A methionine on one strand of the target, a ferrous iron transporter FeoA-like domain-containing protein from Pleurocapsales, meets both chains of the starting antibody Fv. The site around it mixes hydrophobic side chains with lysines and glutamates.

Target sequence: MLVQTNIKELSMGSVATVVGFDKVYGGYIGKLLAKGLTPGTTFTVLNLTLPGSEIAIMLPEKIVKLSKPEVDALCIEEIKEEEV

Starting design: VH: DVQLQESGPSLVKPSQTLSLTCSVTGDSIINSMWSWIRKFPGNRLEYMGYVFDEGVTFYNPSLKSRISITRDTSKNQYYLDLNSVTTEDTATYYCANIFKGYWGQGTLVTVSA VL: DIVLTQSPATLSVTPGNSVSLSCRASQSVLKHLHWYQQKSHESPRLLIKYADTLVSGIPSRFSGSGSGTDFTLSINSVETEDFGMYFCQQLLYLPFTFGGGTKLEIK

Folding the sequences together gives this model.
Amino acid sequence: MLVQTNIKELSMGSVATVVGFDKVYGGYIGKLLAKGLTPGTTFTVLNLTLPGSEIAIMLPEKIVKLSKPEVDALCIEEIKEEEV
Amino acid sequence: DVQLQESGPSLVKPSQTLSLTCSVTGDSIINSMWSWIRKFPGNRLEYMGYVFDEGVTFYNPSLKSRISITRDTSKNQYYLDLNSVTTEDTATYYCANIFKGYWGQGTLVTVSA
Amino acid sequence: DIVLTQSPATLSVTPGNSVSLSCRASQSVLKHLHWYQQKSHESPRLLIKYADTLVSGIPSRFSGSGSGTDFTLSINSVETEDFGMYFCQQLLYLPFTFGGGTKLEIK
């Protein structure tokens, strides 16, 4: 089940896909795109507790740190691991 | 040009702590994820965990909180501590950066009375 | 945990022939799958990243394909230096698990 949520509501190791951007924070959309956070991009959360409320995520081939306003601008859907 | 080198004892007694060092040359350990991986007899590989900036870690739940991974940026090293070892912890231990594809040569650690 | 099942466990081949090695995931890992070669007494060597991207310096006879749950490593015209173990690893869900390996040996 796909649910749009804020990345801060996830935990370390959560997997999510970028689904869009919050236009209230429209000034940060360009920065997110430049970091490779385009709709359809999948990432894994590495850390939610960096200084300055930064969040670290793993994309293909790079690790990206997101500032608080970038986090607030980012809309995502979590991809939950199925139980075995 | 980047090299990872494991160091530490090759023999550890049961119930003791296995402690390893990974020395990284040719690249800085900051802003990247640094992992420990082990290979058991029989060629089974297990991802043990990582350390990232600010000492942020992930540990495989299979290790039942026996594991600690730390780093020292001034020495450009990171470390593995595995507590309360048993003979089932006998393996070749690798340090690695799986994001960048760097692997150490591996060090065989035998747990034996 | 994501289980990666590699088949066959052992693959015997005459040098010059081509082979395909399979890795199947217990649920979709998208394209987040790496292939490694490991020869006796050596560390793993990254061959293919993200299912189909050949790593710089790896011979072009190696290629990867697949997405989701089914992945293939292909070796065109196997050379004697290619014998050894091959592992897949998924990099989407923690822990980043490995397959059980395929041993490629001389026929």

All structures and binding outcomes here are computed, not measured. Numbering runs sequentially along each chain, and binder residues are marked heavy or light. Each variant is compared with the reference, the best design up to that point.

Q: Heavy Val56, in CDR-H2, rests against target Asn47. What does Val56→Ile do?

A: It scores level with the reference. Isoleucine also reaches target Leu50, and heavy Met33 meets target Ile63, but the added contact brings no clear gain.

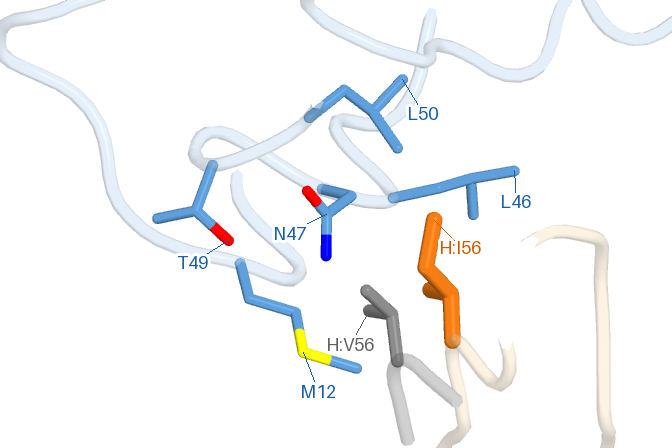
Heavy Val56→Ile, with the old side chain gray, the new one orange, and target residues including Asn47 and Leu50 blue. In every panel, a dashed line is a polar contact in that particular model; only those that persist from model to model count as bonds in the text.

Q: Heavy Asn31, in CDR-H1, hydrogen-bonds to target Lys65. How does Asn31→Leu fare?

A: The swap is predicted to diminish binding sharply, and no reliable complex emerges. Leucine cannot accept a hydrogen bond, so the lysine probably loses a useful polar partner.

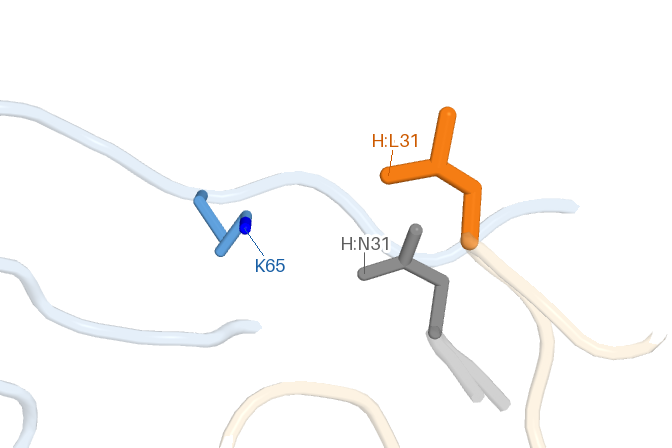
Heavy Asn31→Leu beside target Lys65.

Q: Heavy Ser32, in CDR-H1, only grazes target Ile63. What follows from Ser32→Asp?

A: This variant scores above the reference and replaces it. Aspartate makes equally faint contact with target Ile63, so the contacts leave the gain unexplained.

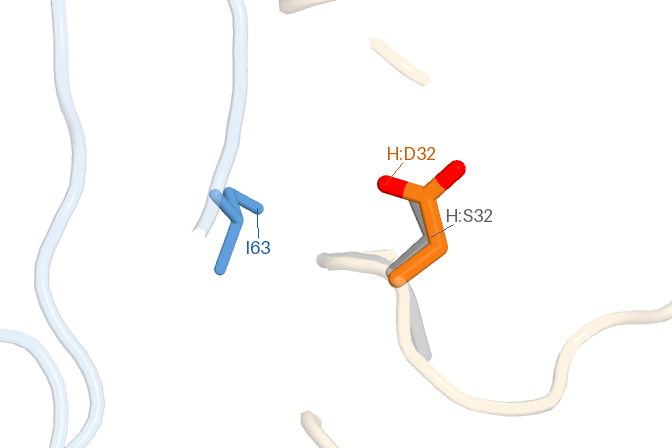
Heavy Ser32→Asp near target Ile63.

Q: Heavy Phe58, in CDR-H2, lies against target Met12. What about Phe58→Asp?

A: Predicted binding hardly moves, and the reference stays. Aspartate finds no lasting partner, and the light chain loses contacts with target Glu81 and Glu82, while heavy Met33 gains target Ile63. The ring appears dispensable.

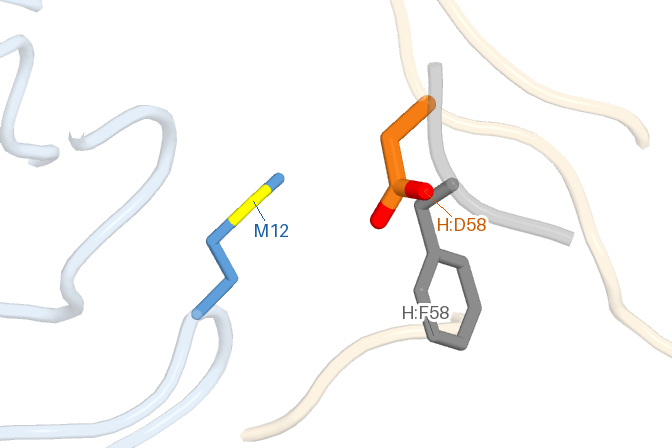
Heavy Phe58→Asp with target Met12.

Q: Light Tyr50, in CDR-L2, leans on target Pro60 and hydrogen-bonds to its backbone. What happens with Tyr50→Phe?

A: It scores about the same and is not kept. The hydrogen bond goes with the hydroxyl, while the ring touches target Pro60 and Glu61, suggesting that this bond is optional.

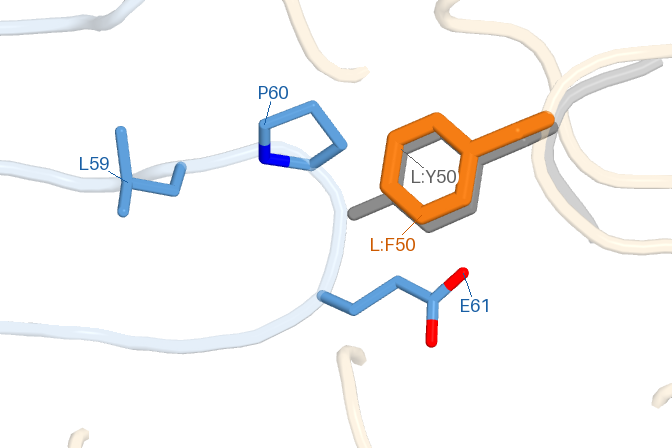
Light Tyr50→Phe by target Leu59, Pro60 and Glu61.

Q: Light Tyr50 contacts target Pro60, and light Tyr93, in CDR-L3, lies against target Val15 and Glu81. What do Tyr50→Lys and Tyr93→Glu do together?

A: By the model, this variant is far less likely to bind, and its placement is uncertain. The new glutamate may repel target Glu81 while giving up aromatic packing, though the pairing isolates neither swap.

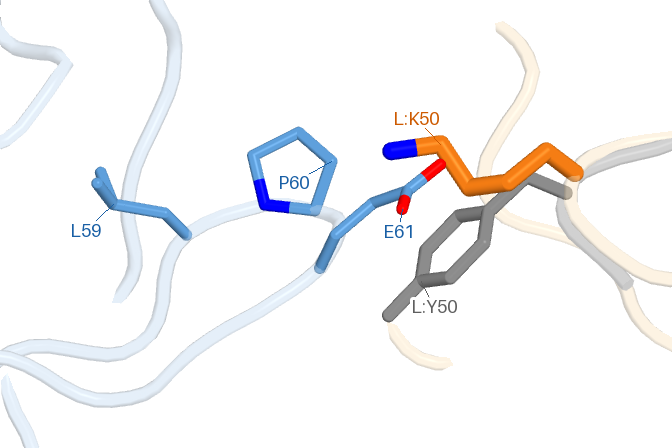
Light Tyr50→Lys, laid onto the earlier design's pose, near target Pro60 and Glu61.

Q: Light Phe96, in CDR-L3, presses on the target's strand methionine, Met58. How does Phe96→Tyr compare?

A: It scores far below the reference, with no dependable binding geometry. The added hydroxyl may crowd this hydrophobic spot or be buried without a partner.

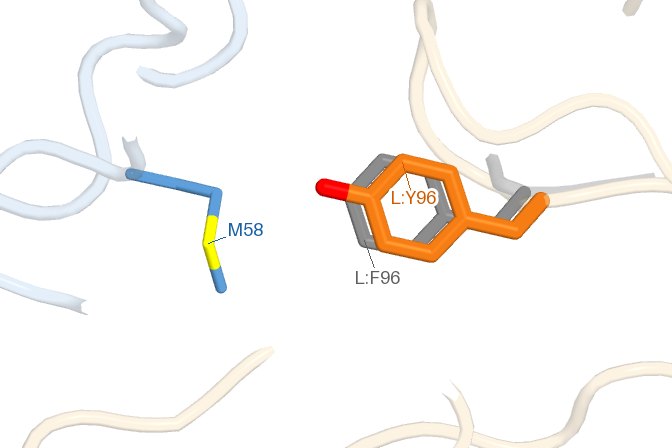
Light Phe96→Tyr beside target Met58.

Q: Light Tyr50 offers target Pro60 both a ring and a hydrogen bond. What comes of Tyr50→His?

A: The prediction is essentially unchanged, so tyrosine stays. Histidine keeps both interactions and also touches and hydrogen-bonds to target Glu61. Bonds to this loop may do little more than replace bonds to water.

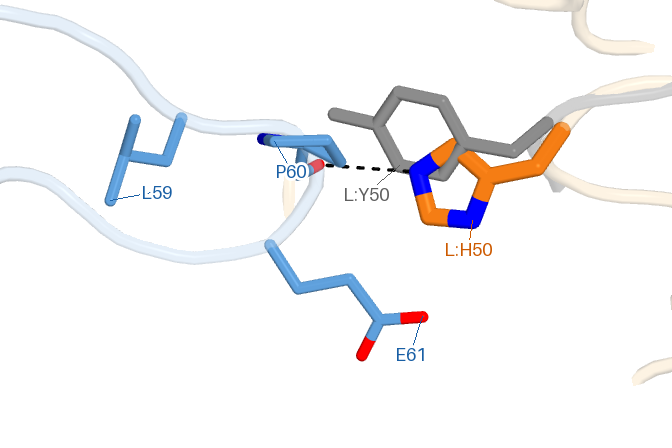
Light Tyr50→His with target Leu59, Pro60 and Glu61.

Q: Heavy Tyr50, in CDR-H2, sits against target Leu46 and hydrogen-bonds to its backbone. What is the effect of Tyr50→Thr?

A: Predicted binding diminishes greatly, and the model cannot place the antibody with confidence. Threonine has a hydroxyl too, but is probably too short to reach the strand or fill the ring's space.

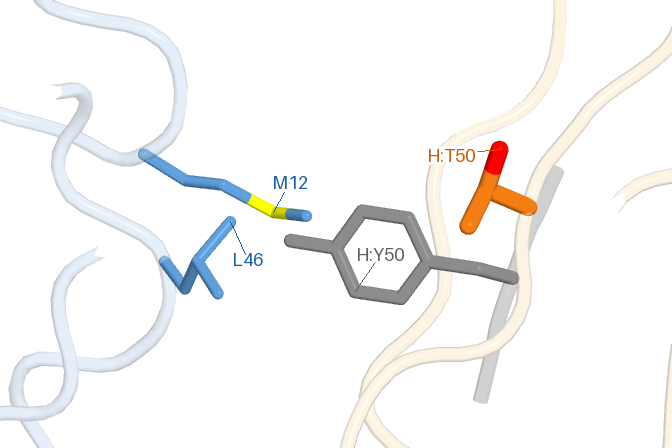
Heavy Tyr50→Thr near target Met12 and Leu46.

Q: Heavy Gly55, in CDR-H2, has no consistent contact with the target. What does Gly55→Arg change?

A: It is predicted to boost binding, and the variant becomes the reference. The arginine lies along target Leu50 and Pro51, and its backbone hydrogen-bonds to target Asn47. The antibody shifts: heavy Val56 gains target Leu50 and Ala56, and heavy Met33 gains target Ile63. In exchange, heavy Tyr50 loses its hydrogen bond, heavy Phe52 leaves target Ala56, and heavy Glu54 leaves target Pro51. No new salt bridge appears, so the benefit likely comes from the long side chain's packing and the altered fit.

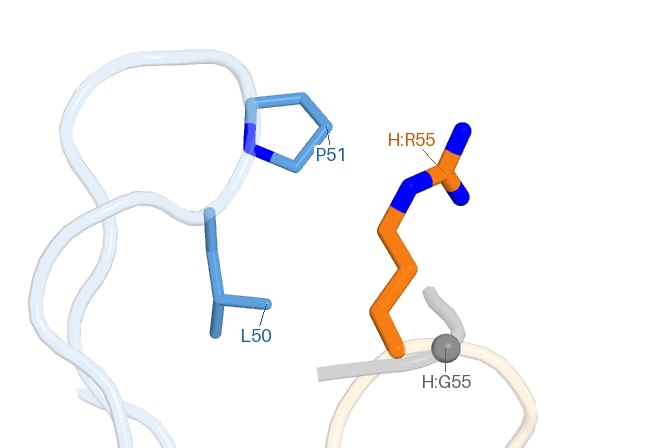
Heavy Gly55→Arg beside target Leu50 and Pro51.

Q: Heavy Phe99, in CDR-H3, nestles against target Met58, Glu61 and Lys62. How does Phe99→Tyr turn out?

A: It scores below the reference. The ring keeps target Met58 and Glu61 but trades Lys62 for Pro60, perhaps because accommodating the hydroxyl pushes it into a poorer position.

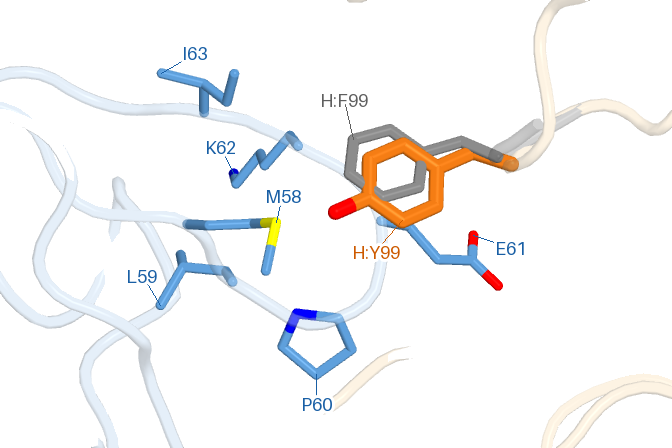
Heavy Phe99→Tyr with target residues Met58 through Ile63.

Q: Light Leu92, in CDR-L3, touches target Val15, and its backbone hydrogen-bonds to target Thr44. What about Leu92→Tyr?

A: The model makes this variant much less likely to bind. Both interactions persist, so the contacts do not explain the drop; the larger side chain may fit poorly against these strands.

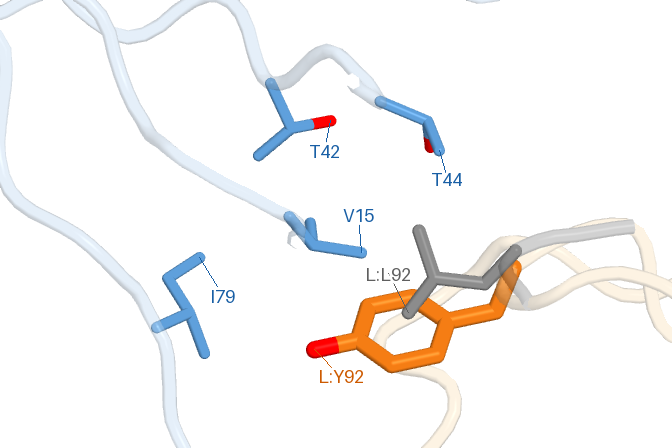
Light Leu92→Tyr among target Val15, Thr42, Thr44 and Ile79.

Q: In the current reference, light Tyr50 simply rests on target Pro60. What does Tyr50→Arg do?

A: It roughly ties with the reference, which stands. Arginine forms a salt bridge with target Glu61, light His32 picks up target Pro60, and heavy Phe99 reaches target Ile63. The cost of drawing charges out of water may offset the bridge.

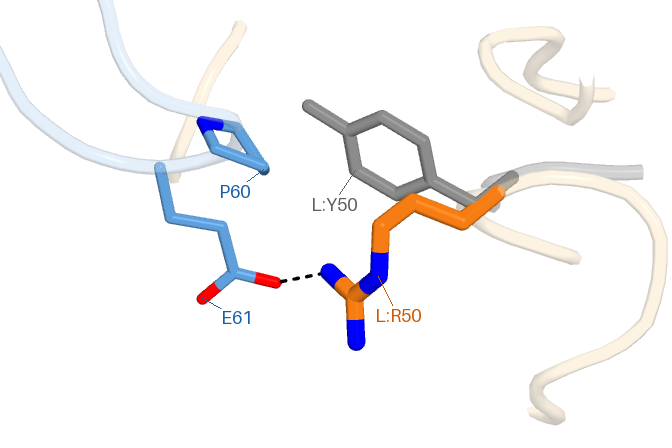
Light Tyr50→Arg near target Pro60 and Glu61.

Q: Light Tyr50 touches target Pro60, and light Phe96 touches target Met58. What results from combining Tyr50→Leu and Phe96→Leu?

A: The pair scores above the reference, and both swaps are carried forward. Light Leu50 contacts target Pro60 and Glu61, while light Leu96 only brushes target Met58. Heavy Phe99 gains target Pro60 and Ile63, and light His32 also meets that proline. Smaller side chains may let their neighbours settle closer, but neither swap can be credited alone.

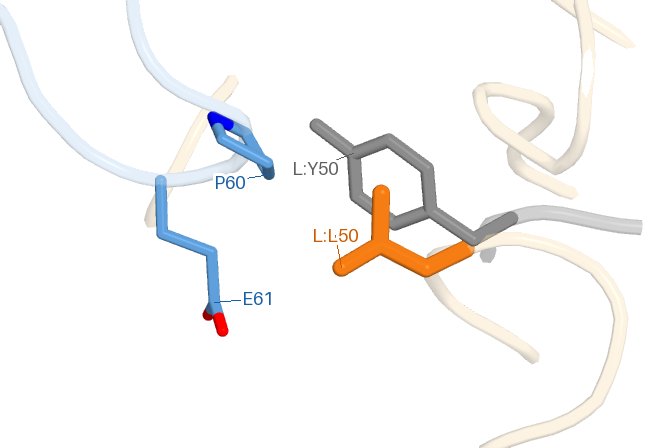
Light Tyr50→Leu beside target Pro60 and Glu61.

Q: Light Leu92 and Tyr93 both touch target Val15; the former also bonds through its backbone to target Thr44, and the latter contacts and hydrogen-bonds to target Glu81. How do Leu92→Arg and Tyr93→Leu fare?

A: Together they are predicted to diminish binding severely. Arginine preserves the old contacts, but the new leucine loses target Glu81 and merely skims target Gly13 and Val15. Heavy Phe99 also leaves target Ile63. Losing the tyrosine is a plausible cause, although arginine's bulk or charge may contribute.

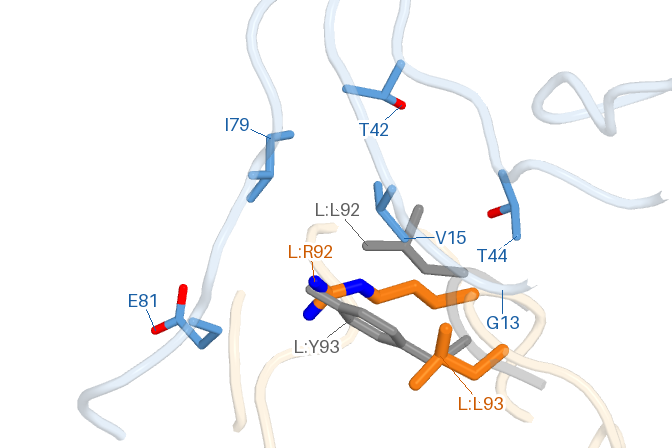
Light Leu92→Arg and Tyr93→Leu with target Gly13, Val15, Thr44 and Glu81.

Q: Heavy Tyr50 now lies against target Leu46 and Ile63, while heavy Phe99 spans target Met58 and Pro60 through Ile63. What follows from Tyr50→Lys with Phe99→Tyr?

A: This variant scores far below the reference. Lysine scarcely reaches target Leu46 and Met58, and the new tyrosine retains only Met58, although light Leu94 gains target Thr44. Lost hydrophobic packing probably explains the fall. Heavy Phe99→Tyr is unfavorable alone in an earlier reference, but each swap's share here is unknown.

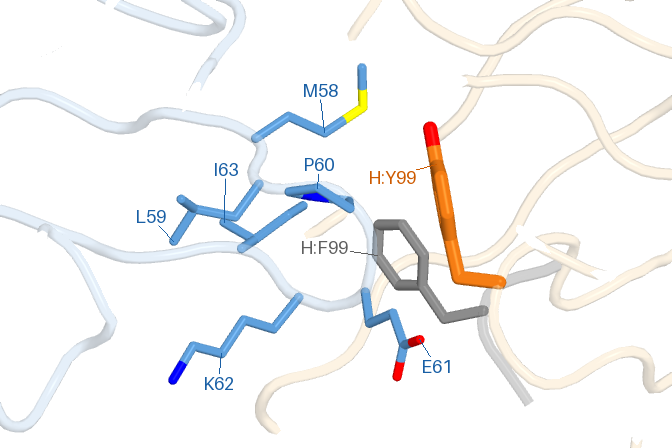
Heavy Phe99→Tyr alongside target residues Met58 through Ile63.

The best design carries heavy Ser32→Asp and Gly55→Arg with light Tyr50→Leu and Phe96→Leu. It scores far above the start, and its interface is predicted with confidence.

Final design: VH: DVQLQESGPSLVKPSQTLSLTCSVTGDSIINDMWSWIRKFPGNRLEYMGYVFDERVTFYNPSLKSRISITRDTSKNQYYLDLNSVTTEDTATYYCANIFKGYWGQGTLVTVSA VL: DIVLTQSPATLSVTPGNSVSLSCRASQSVLKHLHWYQQKSHESPRLLIKLADTLVSGIPSRFSGSGSGTDFTLSINSVETEDFGMYFCQQLLYLPLTFGGGTKLEIK

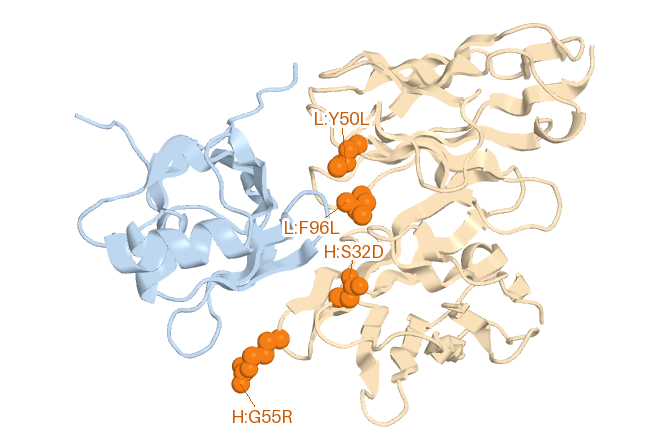
The whole final complex, with the target pale blue, the binder pale orange, and side chains that differ from the start as orange spheres.

The predictions favor a hydrophobic centre over target Leu46, Met58 and Ile63, supplied by tyrosine at heavy 50 and phenylalanine at heavy 99. They also favor leucine at light 92 and, on evidence from paired swaps only, tyrosine at light 93, together covering target Val15, Thr44 and Glu81. A long arginine at heavy 55 suits the target's Leu50–Pro51 loop, while CDR-H1 does best with polar asparagine at heavy 31 and aspartate at heavy 32. Leucines at light 50 and 96 are favored as a pair. Salt bridges from heavy Asp53 to target Lys65 and light Lys49 to target Glu61 appear in both the starting and final designs, though no swap tests them.

Heavy 56, heavy 58 and light 50 tolerate the single swaps tried, and extra polar bonds from light 50 bring no predicted gain. The predictions argue against adding hydroxyls beside target Met58, replacing the heavy Tyr50 ring with a short or charged side chain, making heavy 31 hydrophobic, enlarging light 92, and, less certainly, removing the ring at light 93.